Substitutions in a nanobody against an Rrf2 family transcriptional regulator

The target is an Rrf2 family transcriptional regulator from the FCB group.

Target sequence: MPSPVSIPESVSLAVHALVRMAAERDSVLKLGDLMVRPGSMDHLSKVMQKLVAAGMVSSRRGRSGGFLLAVDPSDIRLMDVWIALEGTFQSAVCPFAGRGCSMRECVFGTVASDAAHLIGDYFSRTTVADLAGLFMGKGN

Starting nanobody, numbered sequentially along the chain: EVQLVESGGGQVETGGSLRLSCQASGSISKIEYTAWFRQRPGKEREFVATIFRDGDFTTYGSSVKGRFTISRDNAKSTVYLQMNSLKPEDTAVYYCYAYGTGGRSWGQGTQVTVSS

All structures and effects described here come from computation, not from experiment.

Put simply, changing binder Glu32 to Pro and Phe57 to Leu is predicted to make the nanobody stick far less tightly than the starting design, which serves as the reference. In the reference, Glu32 in CDR1 rests against target Ile83 and hydrogen bonds to Thr88, while Phe57 in CDR2 lies against target Phe89, Ser91, Ala116 and His117. The mutant cannot be placed reliably on the target. Proline may distort the loop, and leucine may cover less surface than the ring. Neither is kept.

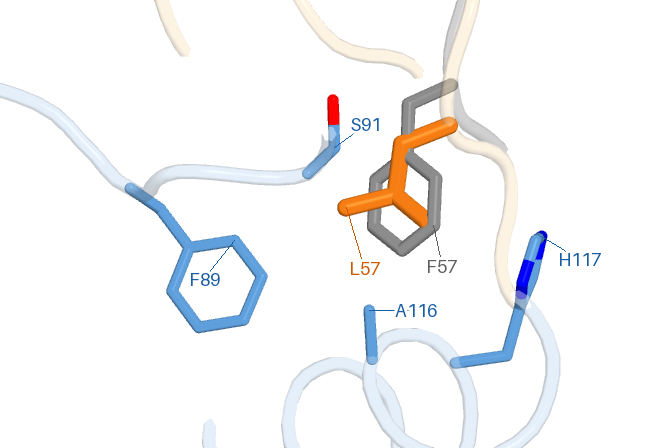
Binder Phe57 to Leu is overlaid on the earlier pose, with the old side chain in gray, the new one in orange, and target Phe89, Ser91, Ala116 and His117 in blue. Each close-up shows one of several predicted models, with close polar atoms joined by dashes; the description keeps to bonds found in a majority of the models.

The predicted effect of binder Thr59 to Lys with Tyr97 to Ile is that binding gets much weaker. Thr59 in CDR2 touches target Asp121, and Tyr97 in CDR3 hydrogen bonds to target Asp80. Isoleucine cannot make that bond, and lysine may be too long for its site despite the acid nearby. With no dependable model of the mutant complex, both explanations are inferences. The reference is unchanged.

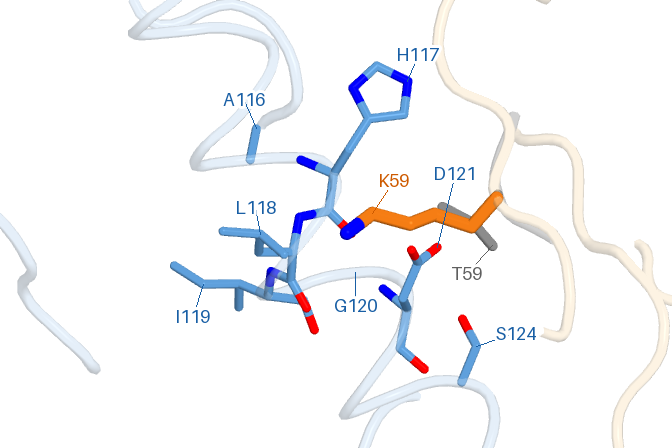
Binder Thr59 to Lys is overlaid on the earlier pose near target His117, Gly120, Asp121 and Ser124.

Consider binder Glu32 to Ser, Phe57 to His and Tyr99 to Arg. Predicted affinity is greatly lowered, and the starting design remains the reference. Tyr99 in CDR3 lies over target Asp80 and Ile83, where arginine would offer a complementary charge but no aromatic face. Serine shortens the binder's reach at position 32, and histidine makes position 57 more polar. The mutant has no trustworthy placement, and any of these changes could be responsible.

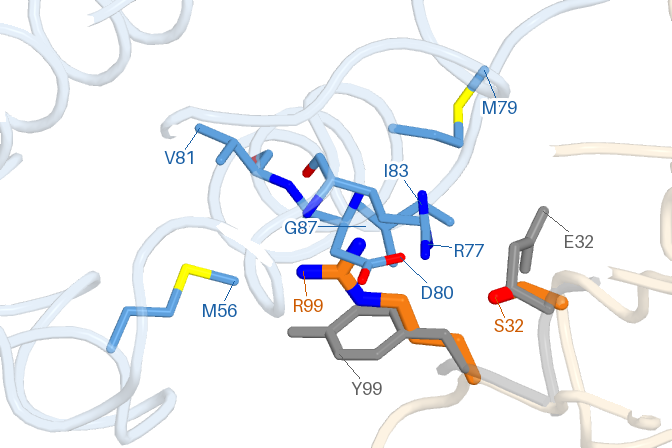
Binder Tyr99 to Arg and Glu32 to Ser are overlaid on the earlier pose near target Met56, Met79, Asp80 and Ile83.

The mutant with binder Gly55 to Asn, Tyr99 to Phe and Gly102 to Arg should, by prediction, bind more tightly than the reference. Phe99 keeps the contacts with target Asp80 and Ile83 and adds target Met56, suggesting that a ring without a hydroxyl suits this partly nonpolar patch. Neither glycine had a steady contact. Now Asn55 in CDR2 grazes target Phe89 and Gln90, while Arg102 in CDR3 still has no regular partner. The contributions cannot be separated, and all three substitutions enter the new reference.

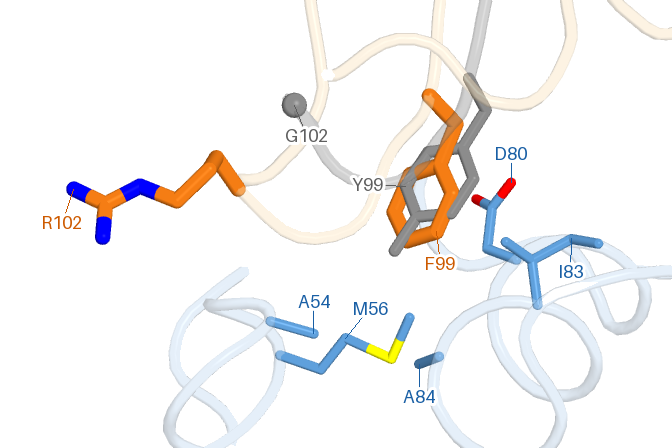
Binder Tyr99 to Phe and Gly102 to Arg are shown with target Ala54, Met56, Asp80, Ile83 and Ala84.

The mutant with binder Phe52 to Leu and Thr59 to Ser is expected to keep about the affinity of the reference. Phe52 in CDR2 contacts target Met79, Ile83 and Phe89, of which leucine retains only Phe89. Binder Thr59 sits against target Gly120 and Asp121 and hydrogen bonds to Ser124, whereas serine touches and bonds to Asp121. That new bond may offset the lost contacts, or the ring at position 52 may contribute little. The pair is not carried forward.

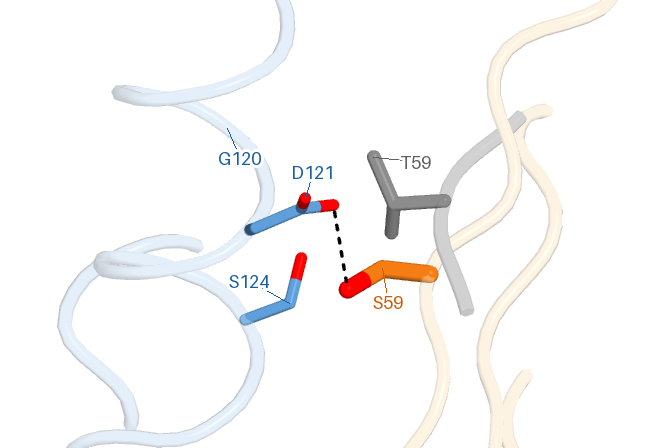
Binder Thr59 to Ser is shown with target Gly120, Asp121 and Ser124.

Relative to the reference, binder Ile28 to Val, Glu32 to Leu and Asp54 to Glu seem to strongly disfavor the modelled complex. Neither Ile28 in CDR1 nor Asp54 in CDR2 holds a steady contact, while binder Glu32 leans on target Ile83. Leucine would seem compatible with that nonpolar neighbor, and no reliable pose emerges for the mutant, so the contacts do not explain the loss. The reference stands.

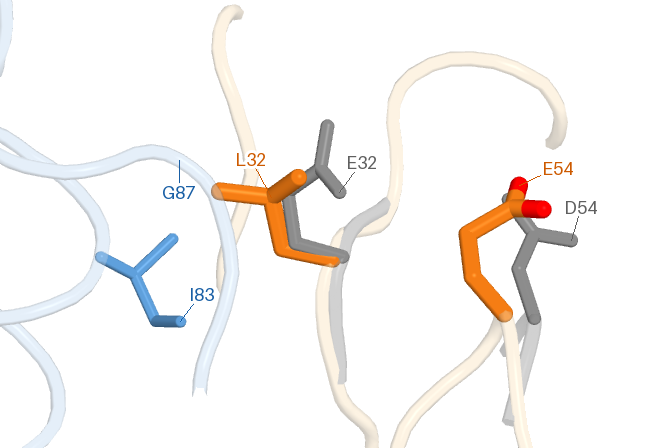
Binder Glu32 to Leu and Asp54 to Glu are overlaid on the earlier pose with target Ile83 and Gly87.

Put simply, binder Phe52 to Val with Arg53 to Ser is predicted to make the nanobody stick more tightly. Val52 only brushes target Thr88 and Phe89, and binder position 53 has no steady contact before or after. Elsewhere, binder Thr50 gains a hydrogen bond to target Ser124, binder Asp54 gains one to target Thr88, and framework Phe47 reaches target Asp121. Binder Thr59 and Tyr97 lose their packing against target Asp121 and Asp80, respectively. Smaller side chains may let CDR2 settle into a position better suited to hydrogen bonding. This mutant becomes the reference.

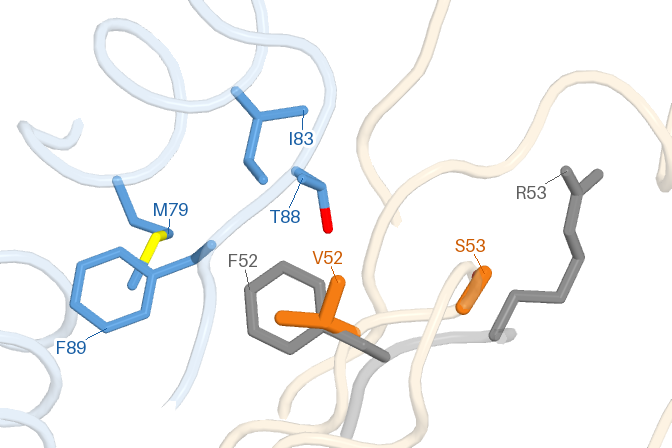
Binder Phe52 to Val and Arg53 to Ser are shown with target Met79, Ile83, Thr88 and Phe89.

The expected effect of binder Asp56 to Gly with Arg104 to Gln is that binding gets far weaker. Arg104 in CDR3 forms a salt bridge with target Asp80 and lies along target Asp75, bonding to its backbone. Neutral glutamine cannot preserve the charge pair, which may be why the mutant finds no convincing position on the target. Binder Asp56 has no steady contact, although glycine there could loosen CDR2. Both substitutions are dropped.

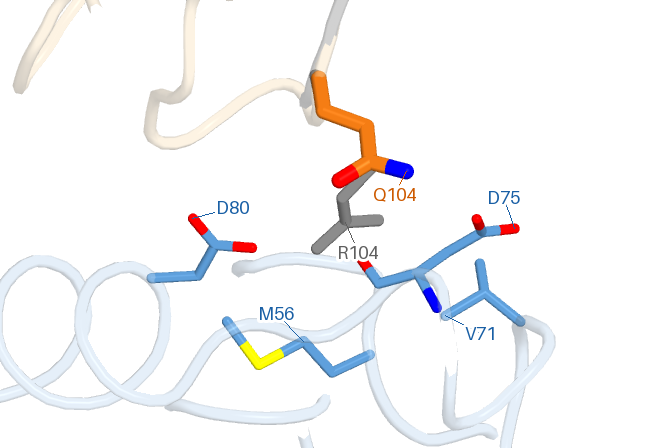
Binder Arg104 to Gln is overlaid on the earlier pose near target Met56, Val71, Asp75 and Asp80.

Consider binder Asn55 to Val and Phe57 to Gln. Computed affinity falls sharply, and the reference is retained. In the reference, binder Asn55 hydrogen bonds to the backbone of target Phe89, and binder Phe57 spans target Phe89, Gln90, Ser91, Ala116 and His117. The mutant's pose is uncertain, but a valine side chain cannot supply the bond, and glutamine is probably a poor replacement for the broad ring.

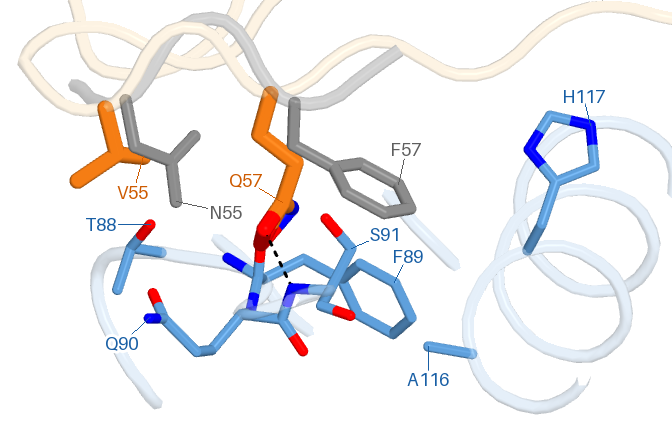
Binder Phe57 to Gln and Asn55 to Val are shown with target Thr88, Phe89, Gln90, Ser91, Ala116 and His117.

The mutant with binder Phe57 to Asp and Phe99 to Asp is expected to lose a great deal of affinity. Both aromatic contacts are removed, including that of Phe99 with target Met56, Asp80, Ile83 and Ala84, and no reliable complex is obtained. Burying carboxylates against these surfaces is probably costly, and binder Asp99 could also repel target Asp80. Neither substitution is kept.

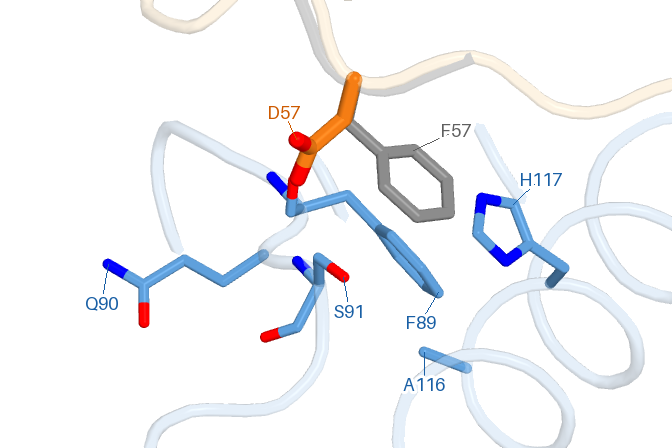
Binder Phe57 to Asp is overlaid on the earlier pose near target Phe89, Gln90, Ser91, Ala116 and His117.

The mutant with binder Phe57 to Trp and Thr59 to Tyr should, as modelled, bind far less tightly than the reference. Trp57 reaches target Ser113 and hydrogen bonds to His117 but leaves Phe89 and Gln90. Binder Tyr59 lies along the target helix from His117 to Ser124, without threonine's bonds to the backbone of His117 and Asp121. Binder Tyr97 regains packing on target Asp80, but the contacts recently gained by binder Phe47, Thr50 and Asp54 disappear. The added bulk may displace CDR2. The reference stays.

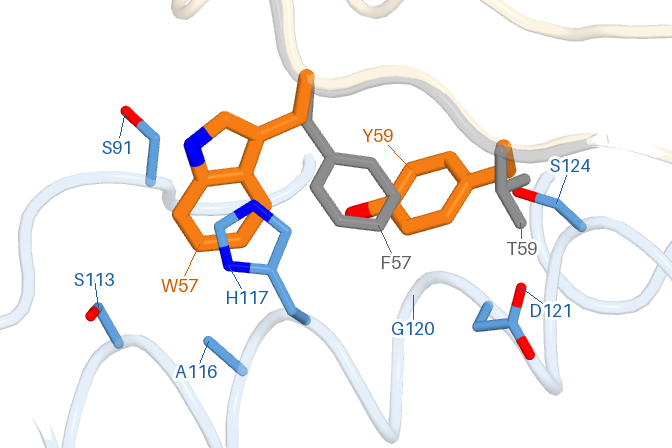
Binder Phe57 to Trp and Thr59 to Tyr are shown near target Ser113, His117, Asp121 and Ser124, with the old binder overlaid on the new pose.

Relative to the reference, binder Phe57 to Trp with Gly100 to Leu seems to favor formation of the modelled complex. This time Trp57 retains target Phe89, Gln90, Ala116 and His117, adds Gly120 and hydrogen bonds to Ser91. Leu100 has no steady contact but may reshape CDR3, since binder Arg102 now bonds to the backbone of target Val52 and Ala53 and touches target Gly55. The comparison suggests that Tyr59, alone or beside tryptophan, caused the preceding loss, though it does not isolate the source of this gain. Both substitutions join the reference.

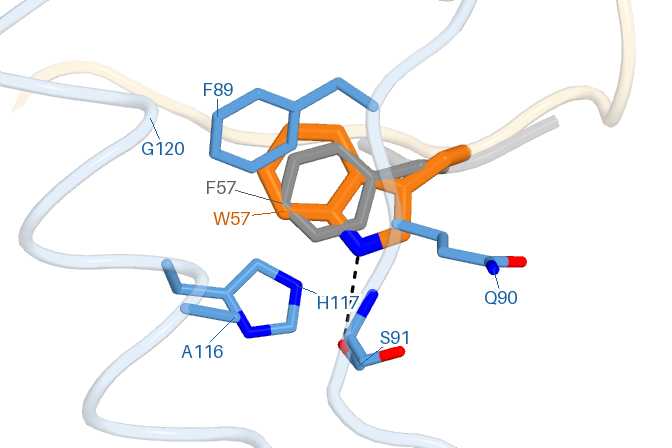
Binder Phe57 to Trp is shown with target Phe89, Gln90, Ser91, Ala116, His117 and Gly120.

Put simply, binder Val52 to Leu, Phe99 to Ile and Arg104 to His are predicted to make the nanobody stick much less tightly. The mutant has no well-defined placement. Isoleucine removes the ring lying on target Met56, Asp80, Ile83 and Ala84, and short, mostly neutral histidine is unlikely to maintain the salt bridge to Asp80. Leucine at binder position 52 was tolerated in an earlier background, making the CDR3 changes the likelier causes. None is carried forward.

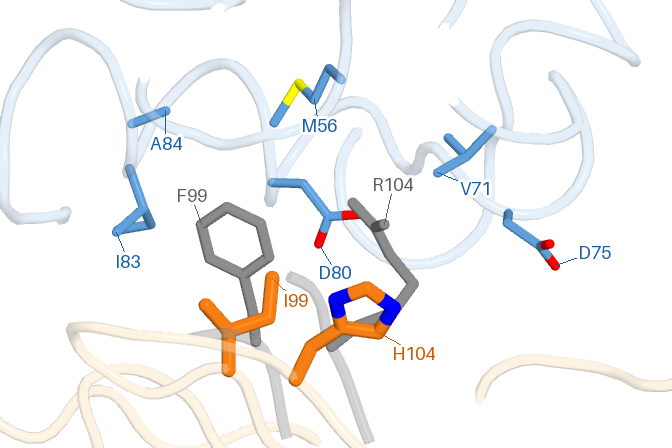
Binder Phe99 to Ile and Arg104 to His are overlaid on the earlier pose near target Met56, Asp75, Asp80 and Ile83.

The computed effect of binder Thr50 to Tyr with Asn55 to Glu is that binding gets much weaker. In the reference, Thr50 hydrogen bonds to target Ser124, and Asn55 bonds to target Thr88 and the backbone of Phe89. Tyrosine may be too large for the first site, and glutamate lacks asparagine's hydrogen bond donor at the second. No dependable pose is available to check either idea, and the reference is unchanged.

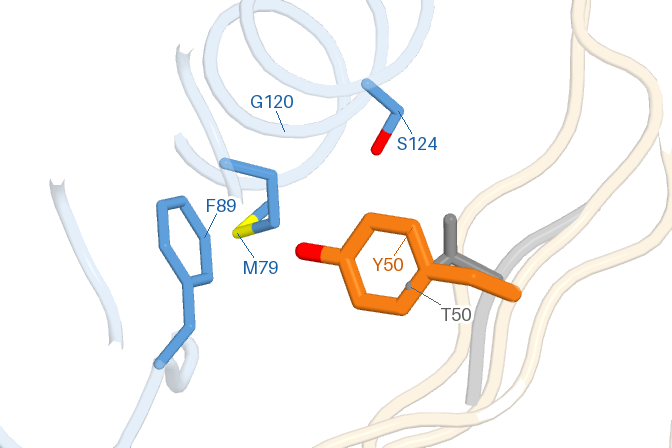
Binder Thr50 to Tyr is overlaid on the earlier pose near target Met79, Phe89, Gly120 and Ser124.

Consider binder Glu32 to Trp and Thr101 to Arg. Predicted affinity is lowered relative to the reference. Trp32 keeps the contact with target Ile83 and adds Gly87, while position 101 in CDR3 only skims target Ala53 and Ala54 with either side chain. Binder Phe99, however, loses its contact with target Ile83, so the large indole may compete with it for the same surface. The pair is not adopted.

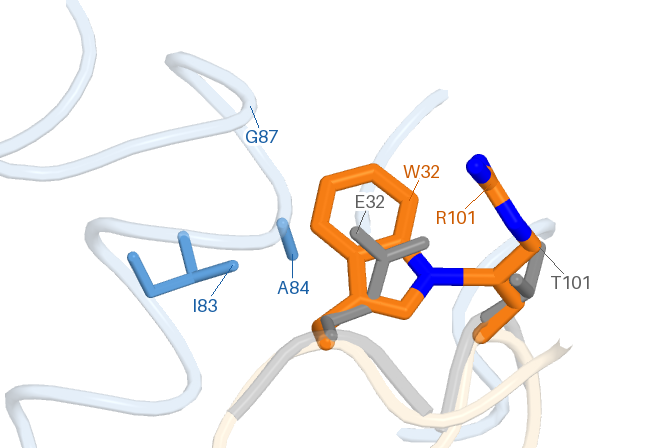
Binder Glu32 to Trp and Thr101 to Arg are shown with target Ile83, Ala84 and Gly87.

The best design overall carries binder Phe52 to Val, Arg53 to Ser, Gly55 to Asn, Phe57 to Trp, Tyr99 to Phe, Gly100 to Leu and Gly102 to Arg. It is predicted to bind far better than the starting nanobody, and its interface is modelled with confidence.

Final sequence: EVQLVESGGGQVETGGSLRLSCQASGSISKIEYTAWFRQRPGKEREFVATIVSDNDWTTYGSSVKGRFTISRDNAKSTVYLQMNSLKPEDTAVYYCYAFLTRGRSWGQGTQVTVSS

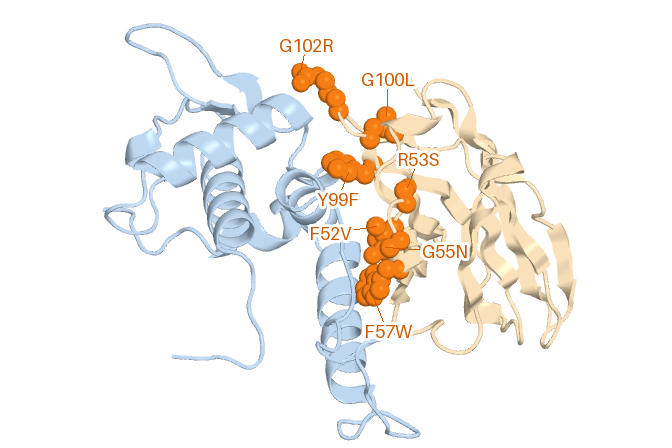
The final complex is shown with the target in pale blue, the binder in pale orange, and side chains that differ from the start as orange spheres.

The predictions favor a binder that surrounds target Asp80 with polar partners and covers the nonpolar surface beside it. Binder Arg104 supplies the salt bridge, Tyr33 and Tyr97 supply hydrogen bonds, and Phe99 lays a ring over target Met56, Ile83 and Ala84. Binder Arg102 extends this region to the backbone of target Val52 and Ala53, while framework Phe37 and Phe47 rest against target Arg77 and Arg125, respectively.

Between the target loop around Phe89 and the helix bearing His117, the predictions favor a large aromatic side chain at binder position 57, with compact hydrogen bonding residues around it: Thr50, Asp54, Asn55 and Thr59. Position 52 needs no ring. The disfavored mutants include those that put smaller or non-aromatic residues at 57 or 99, remove Arg104 or Tyr97, add bulk at 50 or 59, or replace Glu32 or Asn55. Because every mutant combines substitutions, these preferences for single positions remain inferences.